The target was a conserved protein from Clostridiaceae: MTQELNNIILGEIKAFEELLKVLDKQHEYIVKNNIFKMESIVDEIEENSKNIARYEMDRRKITKGRPMTEIIREYRDEELETNYRKARKLLEELNLQKDTNETLLKQGIVYANKMLQIINPNREAKTYSVHGKMK

The starting design was a 72-residue minibinder: MKKLPSEEEAIKKLEELVPEDDEDYDDGDFYYILPPYAELNNKKILVIVFGESKKDVIEKYKKLKEEFESLN

Predicted starting complex, target first:
Amino acid sequence: MTQELNNIILGEIKAFEELLKVLDKQHEYIVKNNIFKMESIVDEIEENSKNIARYEMDRRKITKGRPMTEIIREYRDEELETNYRKARKLLEELNLQKDTNETLLKQGIVYANKMLQIINPNREAKTYSVHGKMK
Amino acid sequence: MKKLPSEEEAIKKLEELVPEDDEDYDDGDFYYILPPYAELNNKKILVIVFGESKKDVIEKYKKLKEEFESLN
Repeated sequence: MTQELNNIILGEIKAFEELLKVLDKQHEYIVKNNIFKMESIVDEIEENSKNIARYEMDRRKITKGRPMTEIIREYRDEELETNYRKARKLLEELNLQKDTNETLLKQGIVYANKMLQIINPNREAKTYSVHGKMK
Repeated sequence: MKKLPSEEEAIKKLEELVPEDDEDYDDGDFYYILPPYAELNNKKILVIVFGESKKDVIEKYKKLKEEFESLN
């Protein structure tokens, strides 16, 4: 039981670390105003989302709704406890980076909207899509 | 050729990965990542949502979408 859980947690740690790298790229692209590069990470995020969801489903099939802290206390598995704590810490780092990127995105939208009002107060710039990529 | 799913498509993909009885697993450790997408003035904005359950992720996504839309 605990070895299967430990293997799942190790997989989640790797997936969380990979997602954190993607969020670091997103942060860089936001700061440098590189909107086109931000679209390039969509597939990476979707692949990471699928991996994390599958690991979580596999974990829940084994734990059957029991909290990880209860299982760790019952079996006294030091490796599982260490890896679980690492996974939780990575989740905290992911949430912090996500919130930072989200705030920067909002600030960028507000700034862009203010610049549009200064350049074109009557808002006529809404007449065209970007390059008209219509089928 | 970017695939930016609609809200319904993103929620449907999340629902395919997570069983309907997910709310019965009251362990508090689960994290789903739904990359919700929004278009604002023909610009695509990538947002990311974490949550402890399918319902939590969907609720956070809808709130975040409202926040972004209110910035116009």

All structures and binding outcomes described here were predicted rather than measured.

## Step 1: D22E

D22E lengthened the binder's loop residue Asp22, which formed a salt bridge with target Arg60. In the predictions, the variant looked like neither a better nor a worse binder than the starting design, which remained the parent (the best design so far). Glu22 only grazed target Arg60 and Lys61, suggesting that the bridge was dispensable.

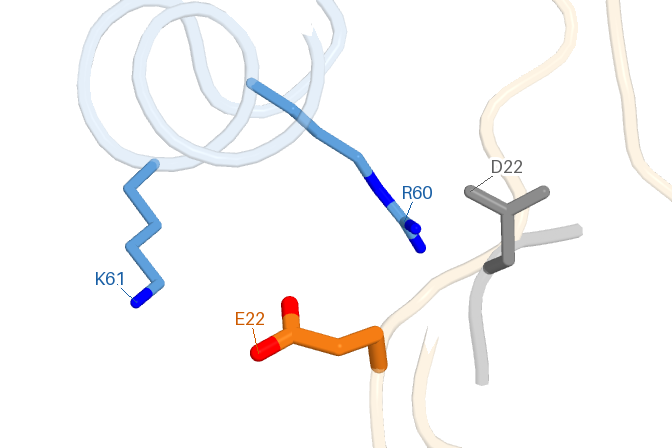
D22E near target Arg60 and Lys61, with the old binder laid onto the new pose, the old side chain gray, the new one orange and target residues blue. In every panel, a dashed line is a polar contact in that particular model; a bond that most other predictions lack is treated as absent in the text.

## Step 2: I33H and F50D

Two strand residues became polar. Binder Ile33 had touched target Leu19 and Ser49, and Phe50 had rested against target Leu19, Leu94, Asn95 and Lys98. The changes were expected to lower affinity greatly and were dropped. No reliable pose emerged, but burying polar groups against leucines was a plausible cost.

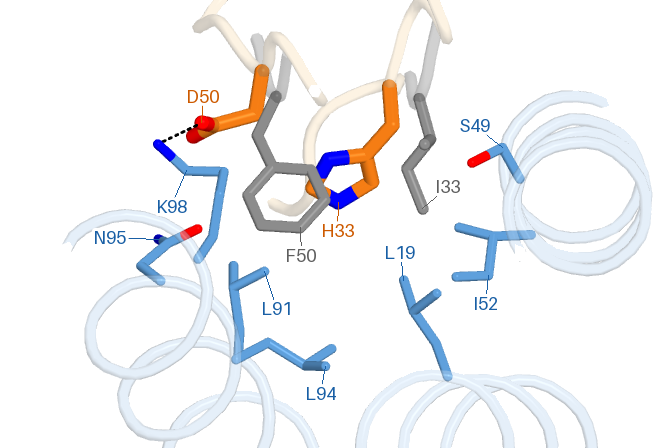
I33H and F50D with target Leu19, Ser49, Ile52, Leu91 and Leu94.

## Step 3: Y31H, I48Y and L71Q

In the binder's loops, Tyr31 had contacted target Leu91 and Asn95, Ile48 target Ile45, and Leu71 target Lys106, Ile109 and Asn113. With all three replaced, predicted recognition of the target was poorer than in the parent, which was retained. The pose was too uncertain to show which change was responsible.

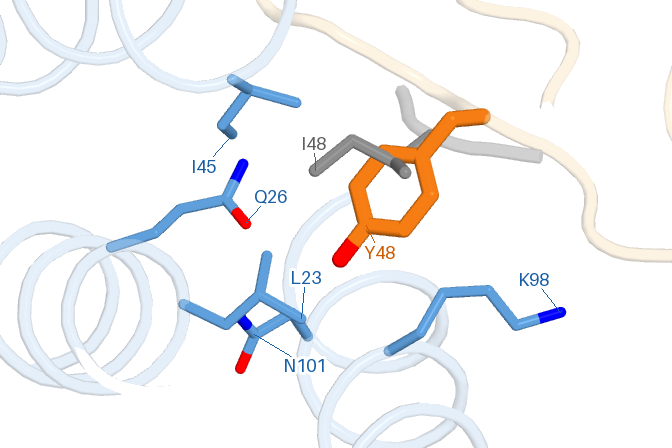
I48Y with target Leu23, Gln26, Ile45 and Lys98.

## Step 4: F30W, I45L and L71K

Binder loop residue Phe30 had lain against target Glu56 and Arg60, strand residue Ile45 against target Leu105 and Ile109, and Leu71 against target Lys106 and Ile109. Carrying the three changes, the binder was predicted to engage the target less readily and was set aside. Without a dependable pose, contacts could not explain the result.

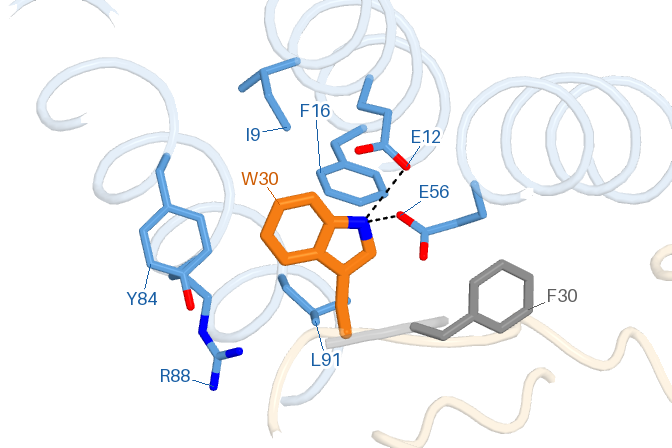
F30W with target Phe16, Glu56, Tyr84 and Arg88.

## Step 5: V18F

V18F enlarged a binder loop residue that had scarcely reached target Met57. The sequence containing it was predicted to bind more tightly and became the parent. Phe18 lay against target Ala53 and Met57, so the ring probably covered a nonpolar patch of helix that valine was too short to fill.

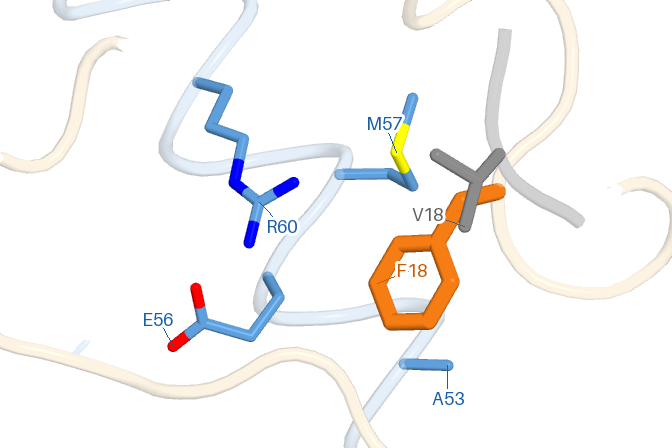
V18F with target Ala53, Glu56, Met57 and Arg60.

## Step 6: L46G, V47L and E52Y

In the parent, strand residue Leu46 only brushed target Gln26 and Leu105. In the binder's loops, Val47 touched target Glu102 and Glu52 had no lasting contact. The modelled triple variant looked like a far better binder, and all three changes were carried forward.

The backbone of Gly46 hydrogen-bonded to target Gln26, whereas Leu47 and Tyr52 made only marginal contacts. Removing the side chain at position 46 may have let the strand settle closer, although no change was tested alone.

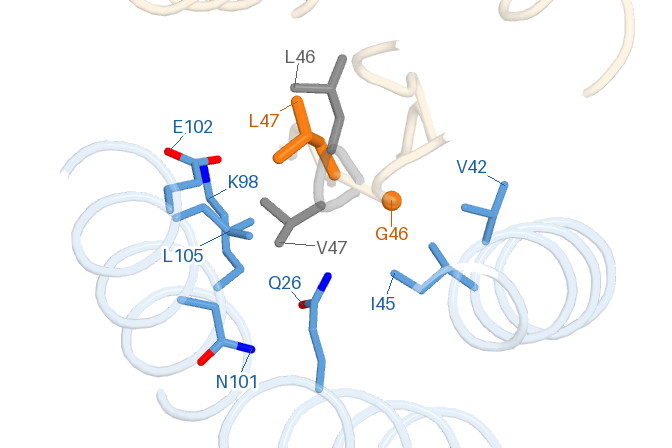
L46G and V47L with target Gln26, Ile45, Glu102 and Leu105.

## Step 7: K13Y, D27L and I45T

Binder Lys13, in the first helix, had formed a salt bridge with target Glu46. Loop residue Asp27 had skimmed target Pro67, and binder Ile45 had rested on target Leu105. The changes were expected to lower affinity sharply and were rejected.

Tyr13 hydrogen-bonded to target Glu46 and touched Lys50, Leu27 found no steady partner, and Thr45 hardly reached target Leu105. Losing both a charge pair and a nonpolar contact may have contributed.

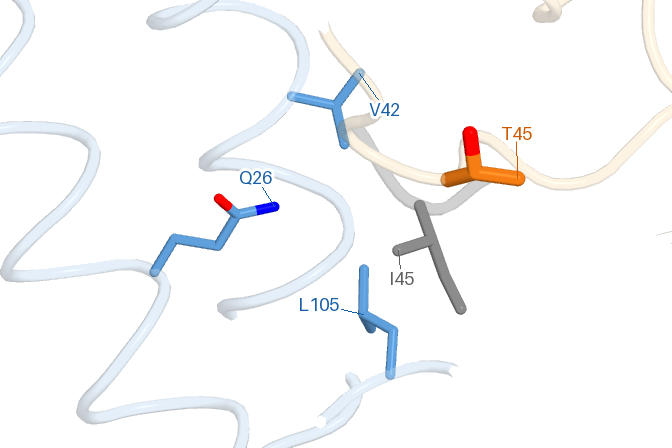
I45T with target Gln26, Val42 and Leu105.

## Step 8: Y31F and F50L

The parent's Tyr31 sat among target Phe16, Ile52, Glu56 and Leu91, and its Phe50 against target Leu91, Leu94, Asn95 and Lys98. In the double variant, predicted recognition was improved, and it became the parent.

Both new side chains kept those neighbours, while the backbone hydrogen bond at position 31 moved from target Glu56 to Arg60. This largely nonpolar site may have favored a ring without a hydroxyl, but a better fit of Leu50 was also possible.

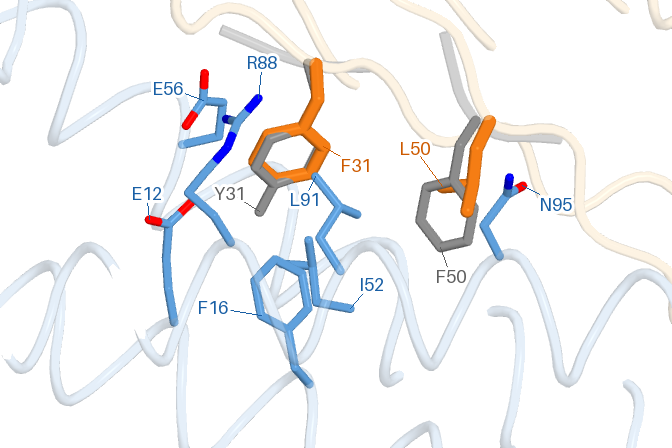
Y31F and F50L with target Phe16, Ile52, Glu56, Leu91 and Asn95.

## Step 9: F31V, K44N and F68D

Binder Phe31 had filled the site between target Phe16, Ile52, Glu56 and Leu91, and strand residue Lys44 had grazed target Met38, Glu39 and Val42. Phe68, in the binder's second helix, had covered target Glu102, Leu105, Lys106 and Ile109. So altered, the binder was predicted to bind far less readily and was discarded.

Val31 no longer reached target Phe16 or Ile52, and Asp68 made no stable contact, although Asn44 met target Val42. The loss of two large nonpolar side chains was the likely cause.

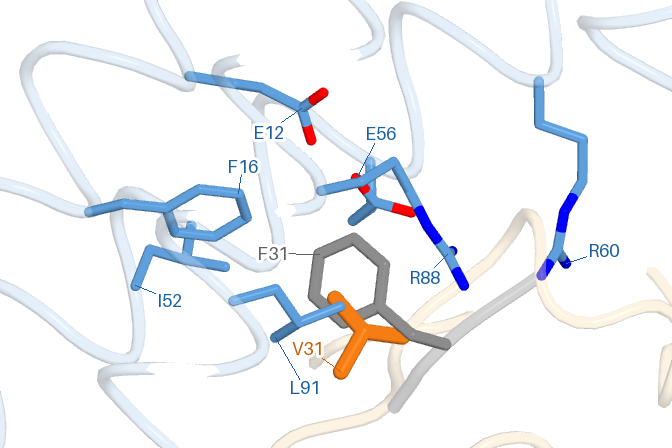
F31V with target Phe16, Ile52, Glu56 and Leu91.

## Step 10: F30V and F68D

Binder Phe30 had leaned on target Arg60, and Phe68 on the target helix from Glu102 to Ile109. The sequence containing both changes was predicted to bind more loosely and was not kept. Val30 still touched target Arg60 while Asp68 disengaged, pointing to position 68 as the likelier source of the loss.

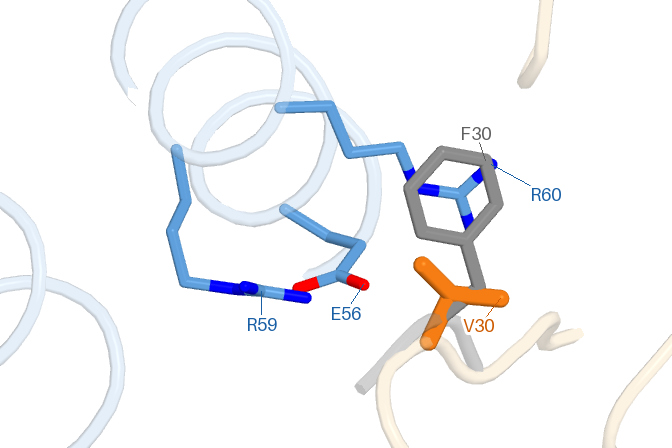
F30V with target Glu56, Arg59 and Arg60.

## Step 11: I33H

I33H alone replaced the residue in the binder's first strand that lay against target Ser49 and Ile52. The modelled variant looked like a far worse binder, and the parent stood.

His33 kept both contacts, added target Ala53 and hydrogen-bonded to Ser49. However, binder Ile48 lost target Leu19 and Leu23, and Leu50 lost target Leu91. The polar ring apparently disturbed neighbouring packing at a cost that its hydrogen bonds could not repay.

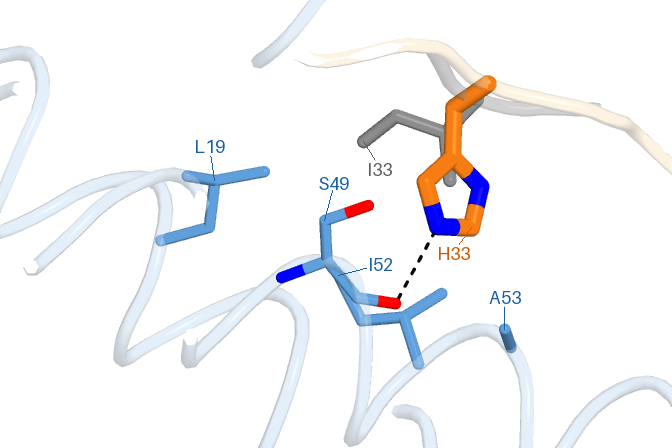
I33H with target Leu19, Ser49, Ile52 and Ala53.

## Step 12: I33T and K43E

On the binder's strands, Ile33 had contacted target Ser49 and Ile52, and Lys43 target Ile35. The two changes were expected to lower affinity and were dropped.

Thr33 made only glancing contacts, and binder Ile48 again lost target Leu19 and Leu23. Glu43 still touched target Ile35 but lay near Glu39. Weaker packing, charge repulsion or both could have been responsible.

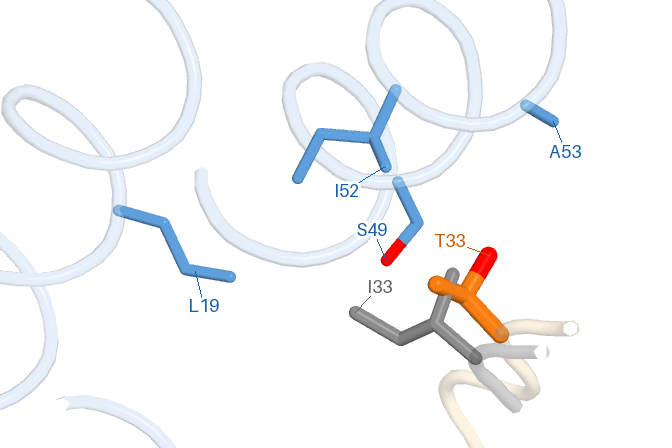
I33T with target Leu19, Ser49, Ile52 and Ala53.

## Step 13: Y25H, D29I and L47Y

In the binder's loops, Tyr25 had touched target Lys64 and Gly65, and Leu47 had brushed target Ile45 and Leu105. Binder Asp29 had hydrogen-bonded to target Tyr84 and the Met68 backbone, and through its own backbone to target Arg59 and Arg88. In the triple variant, predicted recognition was far poorer, so the parent was retained.

Ile29 lay against target Tyr84, Ala87 and Arg88 without any of those bonds. His25 bonded to target Arg60 and Tyr47 met target Leu105, but these gains probably could not offset the lost network.

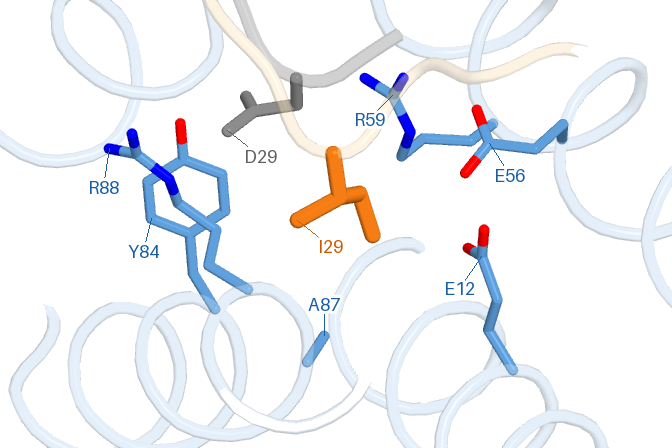
D29I with target Arg59, Tyr84, Ala87 and Arg88, the old binder laid onto the new pose.

## Step 14: I45Y and F68D

Binder Ile45 and Phe68 had shared target Leu105, with Phe68 also covering target Glu102, Lys106 and Ile109. With both replaced, the binder was predicted to engage the target far less readily and was rejected. Tyr45 only skimmed the surface, Asp68 held no contact, and binder Leu64 lost target Glu102. The pair likely stripped nonpolar cover from this target helix.

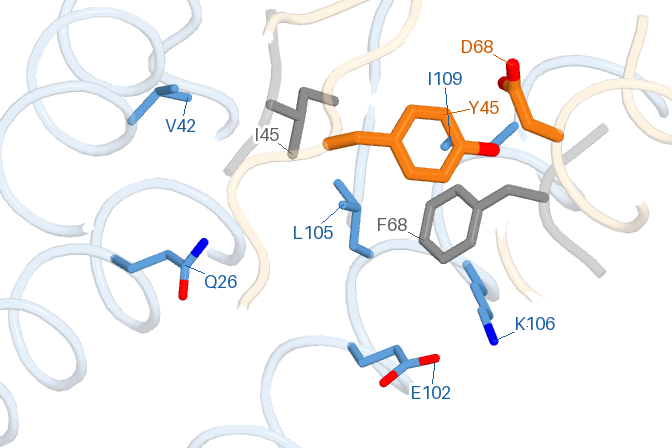
I45Y and F68D with target Val42, Glu102, Leu105, Lys106 and Ile109.

## Step 15: D29V

D29V alone removed the carboxylate that linked the binder's loop to target Tyr84 and the Met68 backbone. The sequence containing it was predicted to bind more loosely and was set aside. Val29 touched target Tyr84 but made no hydrogen bonds to the target, supporting the inference that this site rewarded a hydrogen-bond acceptor over a nonpolar group.

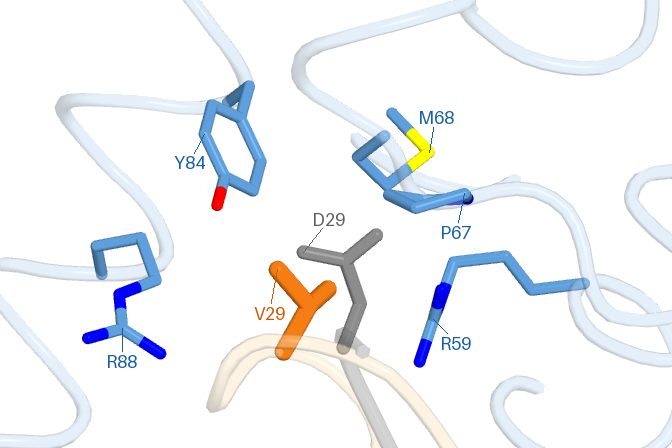
D29V with target Arg59, Met68, Tyr84 and Arg88.

## Step 16: D29Q, L47Q and E67D

Binder Asp29 had bonded to target Arg59, Met68, Tyr84 and Arg88, Leu47 had grazed target Ile45 and Leu105, and helical Glu67 had formed a salt bridge with target Lys106. The modelled variant looked like a far worse binder and was not kept.

Gln29 preserved the bonds to target Arg59 and Met68 but lost those to Tyr84 and Arg88. Gln47 bonded to target Gln26, and Asp67 kept the bridge. The longer, neutral glutamine may have fitted position 29 poorly, though its effect was not isolated.

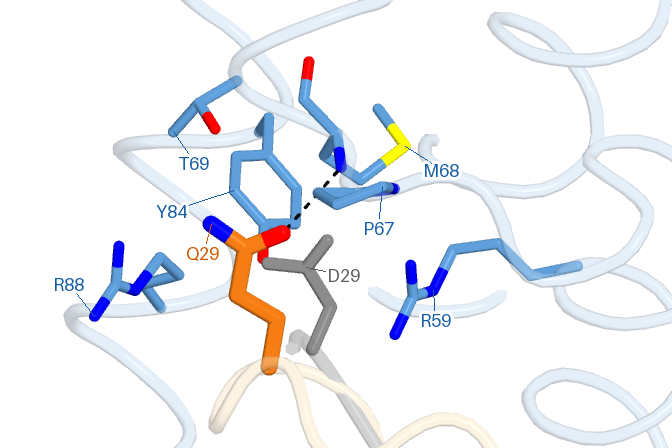
D29Q with target Arg59, Pro67, Met68, Tyr84 and Arg88.

## Step 17: L17V, I45V and E67D

Three binder side chains were shortened. Leu17, in the first helix, had touched target Lys50 and Ala53, Ile45 had touched target Leu105, and Glu67 had paired with target Lys106. The changes were expected to lower affinity and were dropped. Val45 and Asp67 kept those partners, whereas Val17 scarcely reached target Ala53, making L17V the most plausible cause.

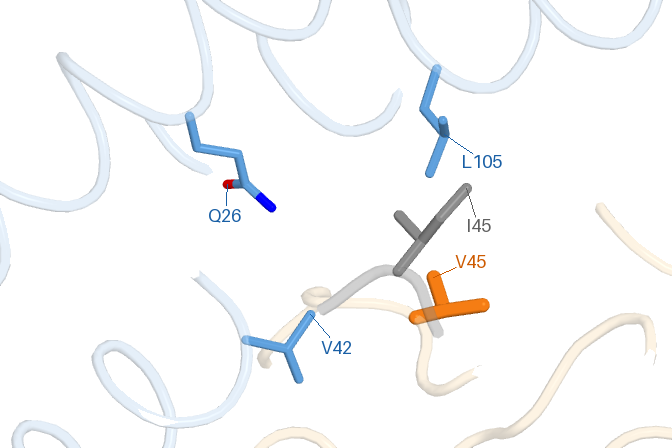
I45V with target Gln26, Val42 and Leu105.

## Step 18: F30D

F30D put a charge in place of the binder ring that leaned on target Arg60. Predicted recognition was about equal to that of the parent, which was retained. Asp30 formed salt bridges with target Arg59 and Arg60 but lay near Glu56, so the new attraction may have been balanced by repulsion and the loss of the ring.

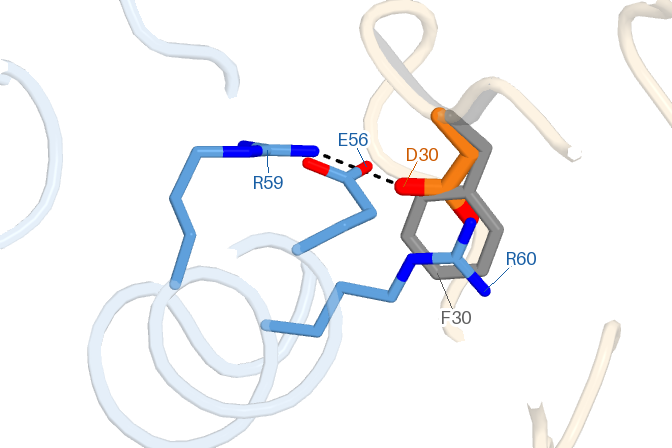
F30D with target Glu56, Arg59 and Arg60.

## Step 19: F18Y, F31L and I45V

Binder Phe18 had covered target Ala53, Glu56 and Met57, Phe31 had sat among target Phe16, Ile52, Glu56 and Leu91, and Ile45 had touched target Leu105. Bearing all three changes, the binder was predicted to bind much as before, and the parent stood.

Tyr18 kept target Ala53 and Met57, Leu31 kept target Phe16, Glu56 and Leu91, and Val45 kept target Leu105. These conservative changes seemed to preserve enough nonpolar contact.

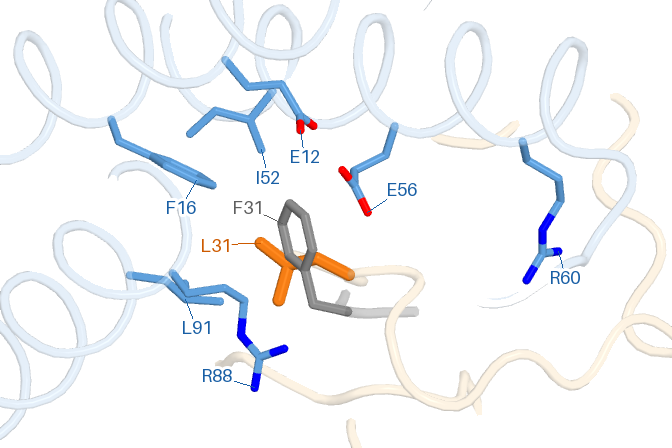
F31L with target Phe16, Ile52, Glu56 and Leu91.

## The best design and the target's preferences

The best design came from step 8 and carried V18F, Y31F, L46G, V47L, F50L and E52Y. It was predicted to bind far better than the starting design, through a confidently modelled interface.

Its sequence was: MKKLPSEEEAIKKLEELFPEDDEDYDDGDFFYILPPYAELNNKKIGLIVLGYSKKDVIEKYKKLKEEFESLN

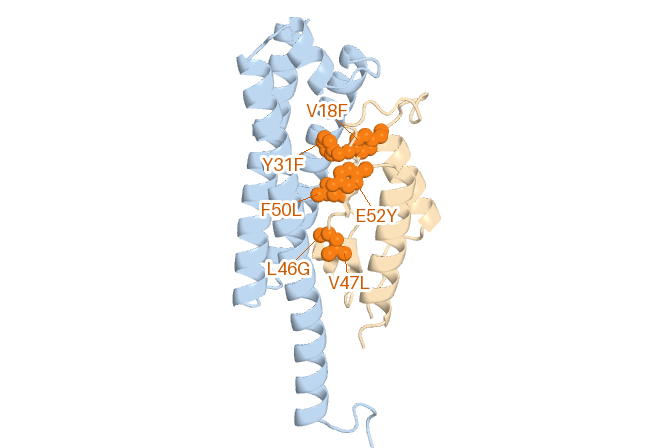
The final complex, with the target pale blue, the binder pale orange and side chains that differ from the start as orange spheres.

The predictions favored nonpolar side chains spread across the target's helices. Binder Leu17 and an aromatic residue at 18 covered the area around target Ala53, phenylalanine or leucine at 31 met target Phe16 and Leu91, and Ile33 met target Ser49 and Ile52. Binder Ile48 lay on target Leu19 and Leu23, Leu50 on target Leu91 and Leu94, and binder Ile45 and Phe68 on target Leu105. Among polar contacts, the predictions favored binder Asp29 bonded to target Met68 and Tyr84, and probably Gly46 bonded to target Gln26. Single changes supported the preferences at 18, 29 and 33, while the others rested on combined changes.

Binder positions 22 and 30 tolerated glutamate and aspartate respectively, and position 45 accepted valine in one combination. The predictions argued against polar residues at 33, replacing Asp29, and aspartate at 68. Less directly, they disfavored aspartate at 50, valine at 17 or 31, and threonine or tyrosine at 45.